Reshaping a minibinder for a ThuA-like domain

The surface this binder covers, on a bacterial ThuA-like domain-containing protein, consists of an exposed strand edge, a neighbouring helical face and several loops. The binder, 83 residues long, lays one of its own strands along that edge and rests a helix beside it. All structures and binding effects described here are computed, not measured.

The target sequence: MIAIGGWGGRNEKSGPMVRYRDGKVVLDTSPGIGGSHGPQHEFQVTIRERFHPIVAGLPQKWMHASDELYSTLRGPAKNMTILATAYADPAQKGTGEHEPALFTVRYEKGRVFHTVLGHAPEQMRSVGFIVTYQRGAEWAATGRVTQVEVPDDMSTADKVSLR

The starting binder: MFGRPVRKARLRILATGIIVHVFIFELPSGDPDDARLIVAFRPEDQDPGDPIPDPIAIEVKKEEAEESIDLLLELLKEYWEEV

Predicted structure:
């Protein structure tokens, strides 16, 4: 089972936790479980690699539908690119860290696009999820993104848009 | 690679006209309440030396996995052309 940047069976044995601090990817080797979350809540997604084809042209921040925000993701972060993060608010039992939310990982002969958004169909109706998933699919399939339009109903920093 | 897919579709990527088979796999997650979905792509006319397209990994609630799989596929069918 591949545990790269994911939740599967993650603990200290899976490697360091991946954080985003001061514009940099930080590897945190502290002990503890990996892949945890608090209760469902709305949270902002913040773009960190604004020119990457999957997120290019989208608002820097958008609100995501009430969802589980996974934090403490572990694993070898070698060749990982964080496209977007979400703040794991302690008031929501979060870590107080900016956690990877959208990211790519080079895995031997290929790349895998990961999203931590969309735990269930209700969350998959969030326009921010939809556009990044569709762009992510094109990018995964072809290495390109030709869907460069920002949807007219894209979520804003303060309000989620659902379809 | 990932076992048997739980869902397949044949879609045309509009930007290139390339027909690609989409496979969705459901794998165990480390969280017993979750499943890991892999959305994988295989071009129909792929030559033996061509690179294999990369998949997408998504974590979903296991109890919602079937509906999630259907929606993930529908989002591609609405964007690309089902053939």
């Amino acid at each position: 089972m591949i545990a790269i940047g994911g939740w599967g069976g993650r603990n200290e044995k899976s490697g360091p936790m991946v954080r985003y601090r001061d514009g940099k990817v930080v590897l945190d080797t502290s002990p503890g479980i990996g892949g945890s979350h608090g209760p469902q809540h709305e949270f902002q997604v913040t773009i960190r690699e604004r020119f990457h084809p999957i997120v290019a042209g989208l608002p820097q921040k958008w609100m995501h539908a009430s969802d589980e925000l996974y934090s403490t993701l572990r694993g070898p972060a070698k060749n990982m690119t964080i496209l977007a993060t979400a703040y794991a608010d302690p008031a929501q039992k979060g870590t107080g860290e900016h956690e990877p939310a959208l990211f790519t990982v080079r895995y031997e002969k290929g790349r895998v696009f990961h999203t931590v958004l969309g735990h269930a169909p209700e969350q998959m109706r969030s326009v921010g999820f939809i556009v990044t998933y569709q762009r992510g699919a094109e990018w995964a399939a072809t290495g390109r993104v030709t869907q460069v339009e920002v949807p007219d109903d894209m979520s804003t920093a303060d309000k989620v848009s659902l379809r | 690679m990932f076992g048997r897919p739980v869902r397949k579709a044949r879609l045309r990527i509009l930007a290139t006209g390339i027909i690609v088979h989409v496979f969705i796999f459901e794998l165990p997650s480390g969280d017993p309440d979750d499943a890991r979905l892999i959305v994988a792509f295989r071009p129909e006319d792929q030559d033996p030396g061509d690179p294999i397209p990369d998949p997408i990994a998504i974590e979903v609630k296991k109890e919602e996995a079937e509906e999630s799989i259907d929606l993930l596929l529908e989002l591609l069918k609405e964007y690309w052309e089902e053939v």

Each variant is compared with the parent sequence, meaning the best design so far. Replacements are always in the binder, and target residues are identified as such.

1. Does replacing Ile13 with Thr, Glu64 with Val and Leu76 with Trp weaken binding? Yes, it is predicted to be far weaker. Thr13 loses isoleucine's contact with target Thr142, while Val64 stays against target Ala120 and Pro121. Trp76 adds a hydrogen bond to target Tyr133 and reaches target Ala137. The lost contact or the bulky indole could be responsible, but neither is tested alone.

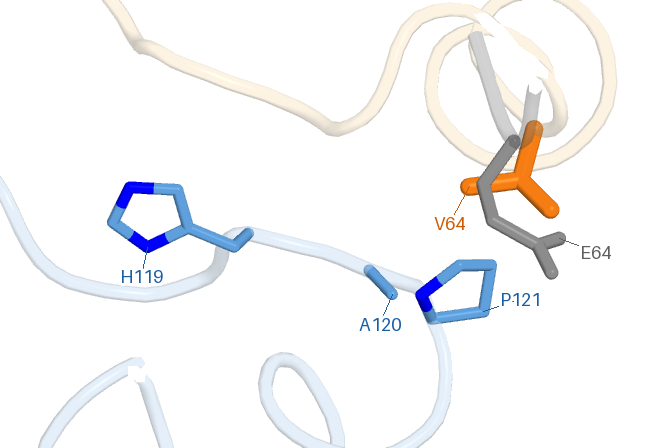
Glu64 to Val beside target His119, Ala120 and Pro121, with the old side chain gray, the new one orange and target residues blue. Here and below, any dashes link polar atoms that lie close in one sampled model; the discussion ignores those that don't recur across predictions.

2. Could Arg36 to Lys, Ile56 to His and Lys61 to Glu cost the binder some grip? No, the predicted grip stays about as before. Position 36 hardly meets the target either way. His56 trades contact with target Ala137 for a hydrogen bond to the backbone of target Phe113. Glu61 gains a hydrogen bond to target His119 but brings negative charge near target Glu68, so gains and losses may cancel.

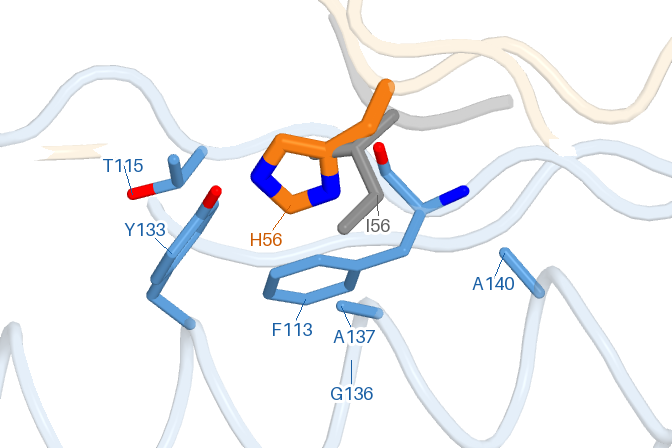
Ile56 to His among target Phe113, Tyr133 and Ala137.

3. How do Pro28 to Leu, Asp54 to Glu and Leu71 to His affect recognition of the target? In the model, it looks essentially the same. Position 28 makes no lasting contact. Glu54 keeps aspartate's contacts and adds a backbone hydrogen bond with target Ala140, while the more polar His71 holds target Met124 but lets go of target Pro121.

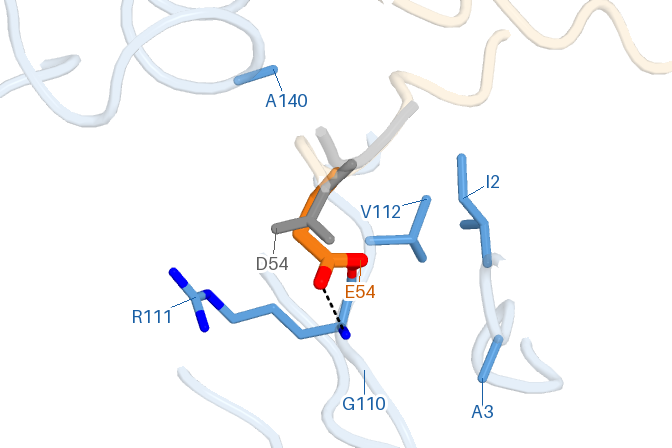
Asp54 to Glu near target Gly110, Arg111 and Ala140.

4. Might a variant with Ser68 to Tyr and Tyr79 to Gln bind more poorly? No, similar binding is expected. Where serine meets only target Met124, Tyr68 also covers target Ala120 and Pro121 and hydrogen-bonds to the backbone of target Gly118. Gln79, however, gives up contact with target Gln134 and the hydrogen bond to target Gln147. The binder shifts too, and its Asp34 and Asp54 lose hydrogen bonds.

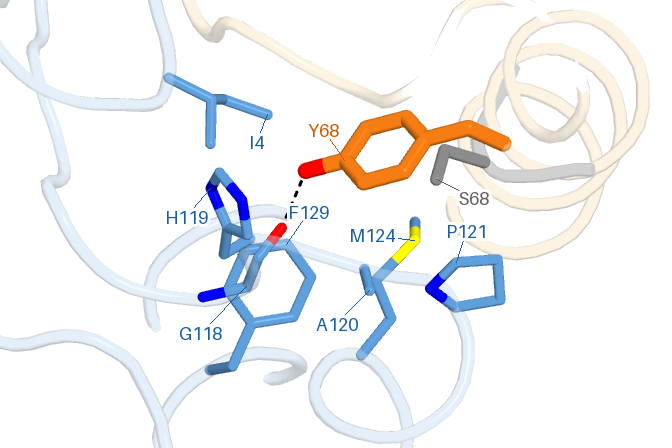
Ser68 to Tyr beside target Gly118, Pro121 and Met124.

5. Do Arg36 to Gln, Ile56 to Phe and Ser68 to Leu damage the interface? Yes, predicted binding suffers badly, and the binder has no reliable placement. In the parent sequence, Ile56 sits among target Phe113, Tyr133 and Ala137, where a phenyl ring might be too large. That is only a guess, with three replacements and no trustworthy new contacts to inspect.

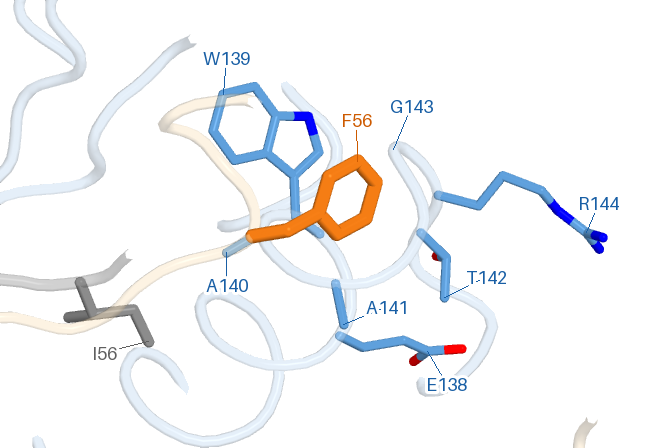
Ile56 to Phe, overlaid on the parent's pose, with target Glu138 through Arg144 drawn.

6. Does a variant with Asp34 to His and Tyr79 to Arg retain less affinity? No, it is predicted to hold more, and it becomes the parent sequence. Asp34 hydrogen-bonds to target Tyr70 but sits near the like-charged target Glu68, whereas His34 hydrogen-bonds to that glutamate. Arg79 stays against target Gln134 and Gln147 and forms a salt bridge with target Glu149. Both suit acidic neighbours, so either could account for the gain.

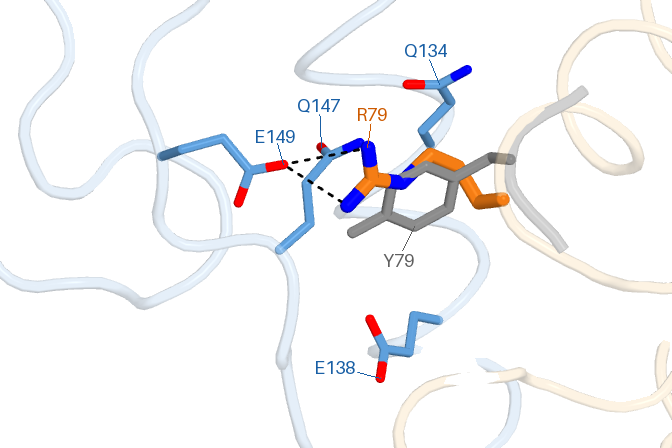
Tyr79 to Arg near target Gln134, Gln147 and Glu149.

7. Is the binder weaker with Phe2 to Gln and Leu76 to Met? Not weaker, just about equivalent by prediction. Gln2 drops the ring's contact with target Ile4, while the flexible Met76 keeps target Tyr133 and extends to target Ala137. One small nonpolar contact may be standing in for another.

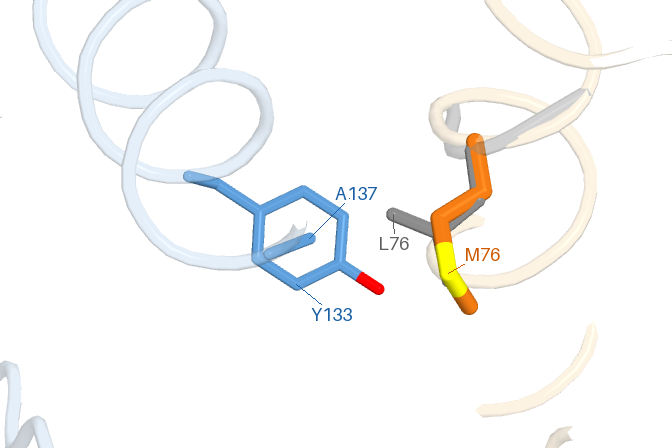
Leu76 to Met beside target Tyr133 and Ala137.

8. Could Asp54 to Glu and Leu71 to Phe loosen the grip? No, the modelled grip is little changed. Glu54 repeats aspartate's contacts with target Arg111 and Val112, including a backbone hydrogen bond that needs no particular side chain. Phe71 still covers target Pro121 and Met124 and reaches target Arg125, with no evident benefit.

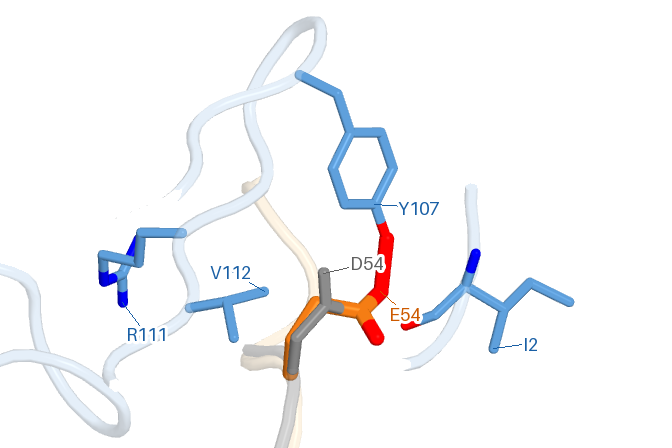
Asp54 to Glu beside target Arg111 and Val112.

9. What do Ala15 to Leu, Val39 to Ser and Val60 to Lys do to recognition? Predicted recognition suffers greatly. Leu15 keeps target Thr146, but Ser39 loses valine's faint contact with target Tyr133. Lys60 reaches beyond target His119 to target Gly118 and Met124, possibly putting a charge where a compact nonpolar group fits better. The binder shifts, parting His34 from target Glu68 and Phe41 from target Ala137 and Ala140.

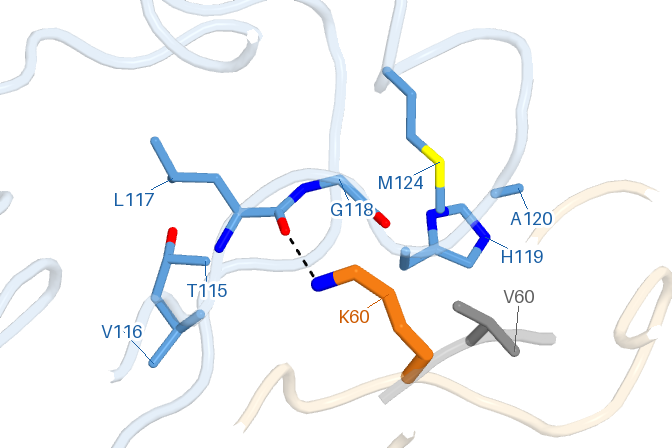
Val60 to Lys near target Gly118, His119 and Met124.

10. Should we expect poorer binding from Gly30 to Pro and Asp54 to Asn? No, this variant is predicted to bind better, and both replacements carry forward. Gly30 only grazes target Arg10, whereas Pro30 nestles against target Trp7, Gly9 and Arg10 and may also stiffen its loop. The neutral Asn54 hydrogen-bonds to the backbone of target Arg111 and now leans on target Ala140. Their separate contributions are unknown.

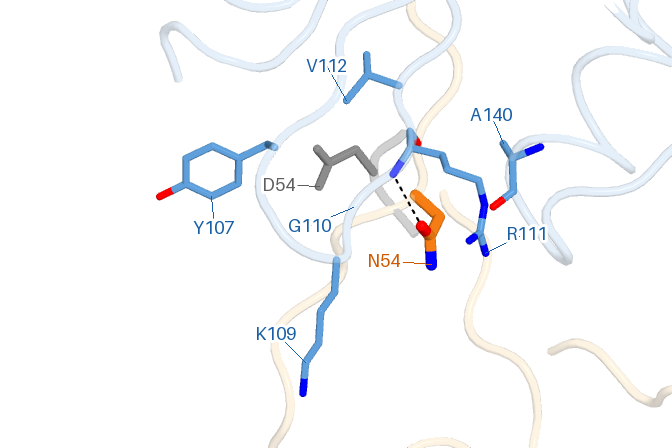
Asp54 to Asn near target Arg111, Val112 and Ala140.

11. Do Ala57 to Leu and Glu67 to Asp harm the interface? No, modelled binding holds. Like alanine, Leu57 touches target His114 and pairs with target Phe113 and Thr115 through the backbone, which probably explains the tolerance. The shorter Asp67 nearly loses target Pro121.

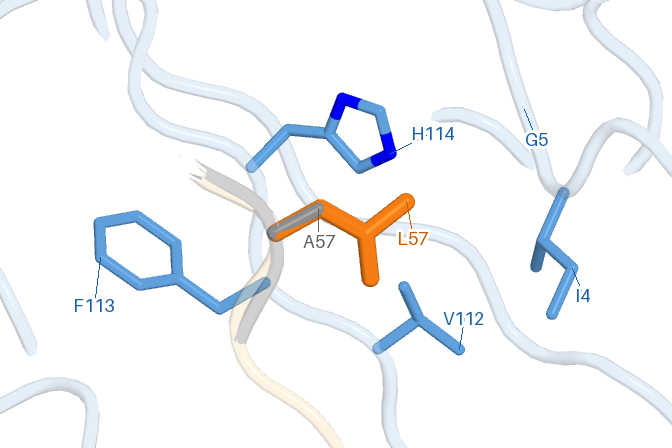
Ala57 to Leu beside target Phe113 and His114.

12. Is less affinity left after Val20 to Tyr and Pro30 to Trp? No, computed affinity is about the same. Tyr20 keeps target Ala141, hydrogen-bonds to its backbone and reaches target Thr142. Trp30 leaves target Trp7 and spreads toward target His37 and Tyr70. Meanwhile the binder's Asp31 loses its salt bridge with target Arg10 and hydrogen bond to target Tyr70, perhaps offsetting the added surface.

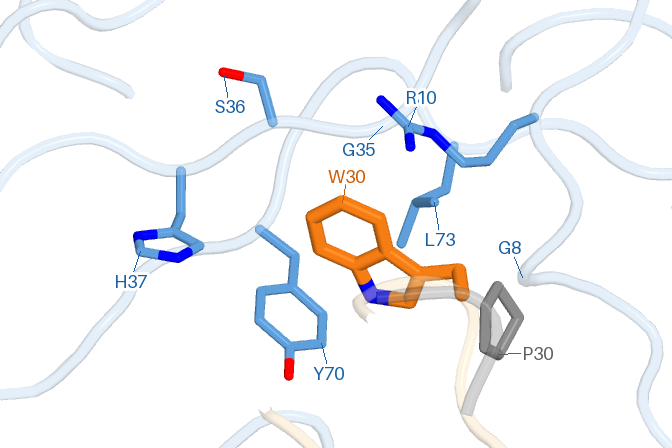
Pro30 to Trp among target Arg10, His37 and Tyr70.

13. Do Lys61 to Arg and Leu76 to Met make a weaker binder? No, the prediction is roughly level. Arg61 swaps a hydrogen bond to target Gln40 for a salt bridge with target Glu68, keeping its backbone bond with target His119. Met76 again adds target Ala137 without a clear gain.

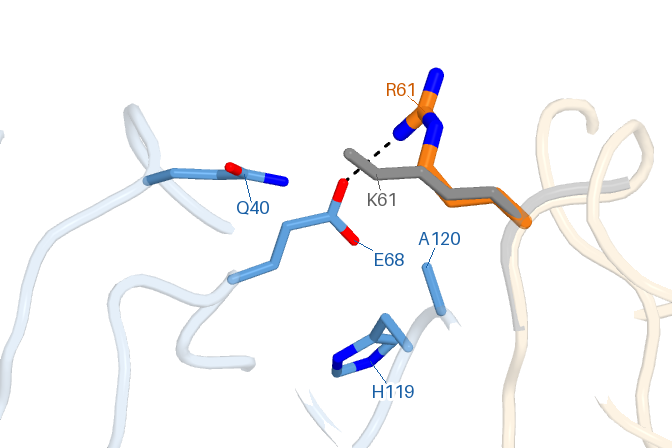
Lys61 to Arg near target Gln40, Glu68 and His119.

14. Could Pro55 to Leu, Glu59 to Gln and Glu64 to Tyr cost some grip? No, the predicted grip tightens, giving a new parent sequence. Unlike proline, Leu55 has a backbone NH to donate. It extends the strand pairing to target Arg111, and its side chain reaches target Ile2. Gln59 stays by target Trp7, hydrogen-bonds to target Tyr70 and touches target His119. Tyr64 takes over glutamate's contacts with target Ala120 and Pro121. Longer pairing and less negative charge are both plausible explanations.

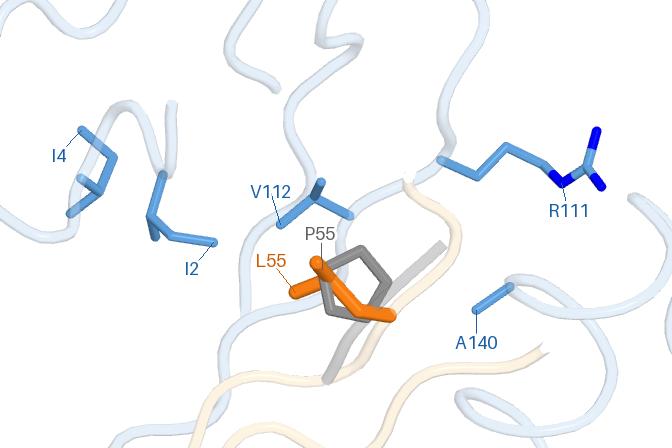
Pro55 to Leu near target Ile2, Arg111 and Val112.

15. How does recognition respond to Ala15 to Leu and Asp31 to Gln? It looks much the same in the model. Gln31 still touches target Tyr70 but forfeits the hydrogen bond to it and the salt bridge with target Arg10, and the contacts do not explain why this costs so little. Leu15 keeps target Thr146, and its tolerance here points suspicion in variant 9 toward Ser39 or Lys60.

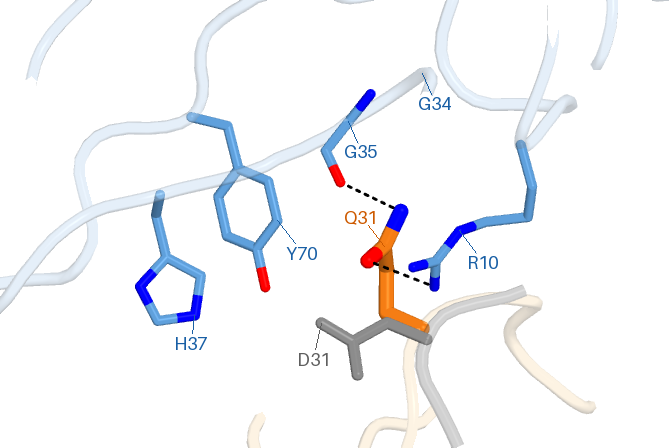
Asp31 to Gln beside target Arg10 and Tyr70.

16. Might Glu67 to Met and Leu71 to Ile lead to poorer binding? No, it is expected to be similar. Both new side chains lie against target Pro121, and Ile71 also keeps target Met124. This patch seems to accept several side-chain shapes.

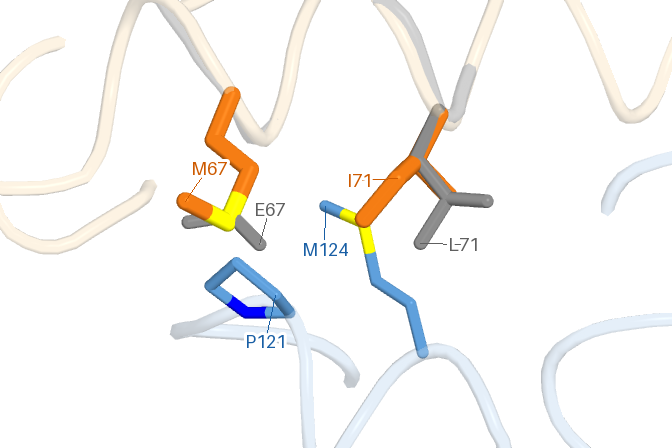
Leu71 to Ile and Glu67 to Met beside target Pro121 and Met124.

17. Is the interface damaged by Val39 to Leu and Phe41 to Leu? No, predicted binding holds. The longer Leu39 makes fuller contact with target Tyr133, while Leu41 keeps target Ala137 and Ala141 but loses target Ala140. The result looks like an even exchange of nonpolar surface.

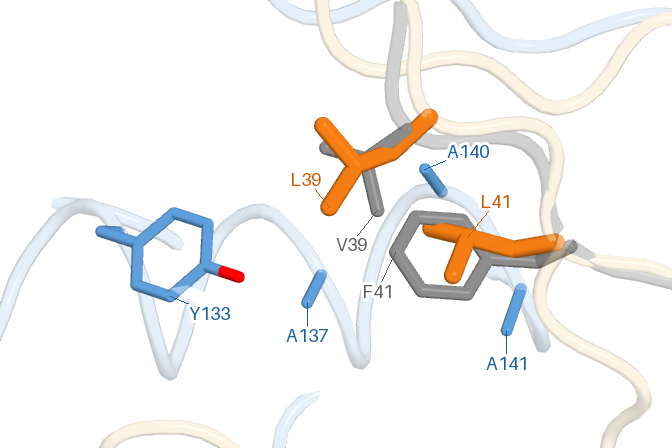
Phe41 to Leu and Val39 to Leu near target Tyr133, Ala137, Ala140 and Ala141.

The best design is variant 14, which also inherits the replacements of variants 6 and 10. It is predicted to bind far better than the starting binder, with a confidently modelled interface.

Its sequence: MFGRPVRKARLRILATGIIVHVFIFELPSPDPDHARLIVAFRPEDQDPGDPIPNLIAIQVKKEYAEESIDLLLELLKERWEEV

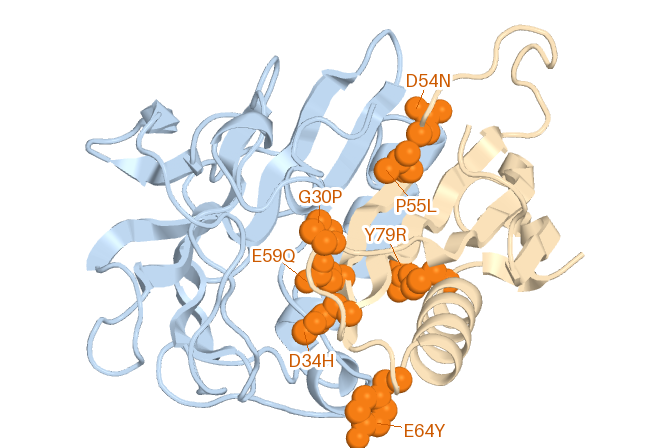
The final complex, with the target pale blue, the binder pale orange and side chains that differ from the start as orange spheres.

So what does this target want? The predictions favor a binder strand spanning positions 55 to 61, paired through its backbone with target Arg111, Phe113, Thr115 and His119, with leucine in place of proline at 55. The best design surrounds that strand with nonpolar side chains: Ile56, Ile58, Leu72, Leu75 and Leu76 around target Tyr133, Phe41 and Trp80 by target Ala137, and Tyr64 and Leu71 over target Pro121.

At the edges, the favored combinations put proline at binder position 30 against target Trp7 and Arg10, histidine at 34 and glutamine at 59 near target Tyr70, asparagine at 54, and arginine at 79 beside target Gln147. Positions 57, 67 and 71 appear forgiving, and extra contacts alone often bring no predicted gain.

The predictions suggest caution with acidic side chains near target Glu68, although Glu61 is tolerated in one combination. They most strongly disfavor the binder combinations containing Trp76, Phe56 or Lys60, which add bulk or charge at nonpolar positions, though none of these is tested apart from its companion replacements.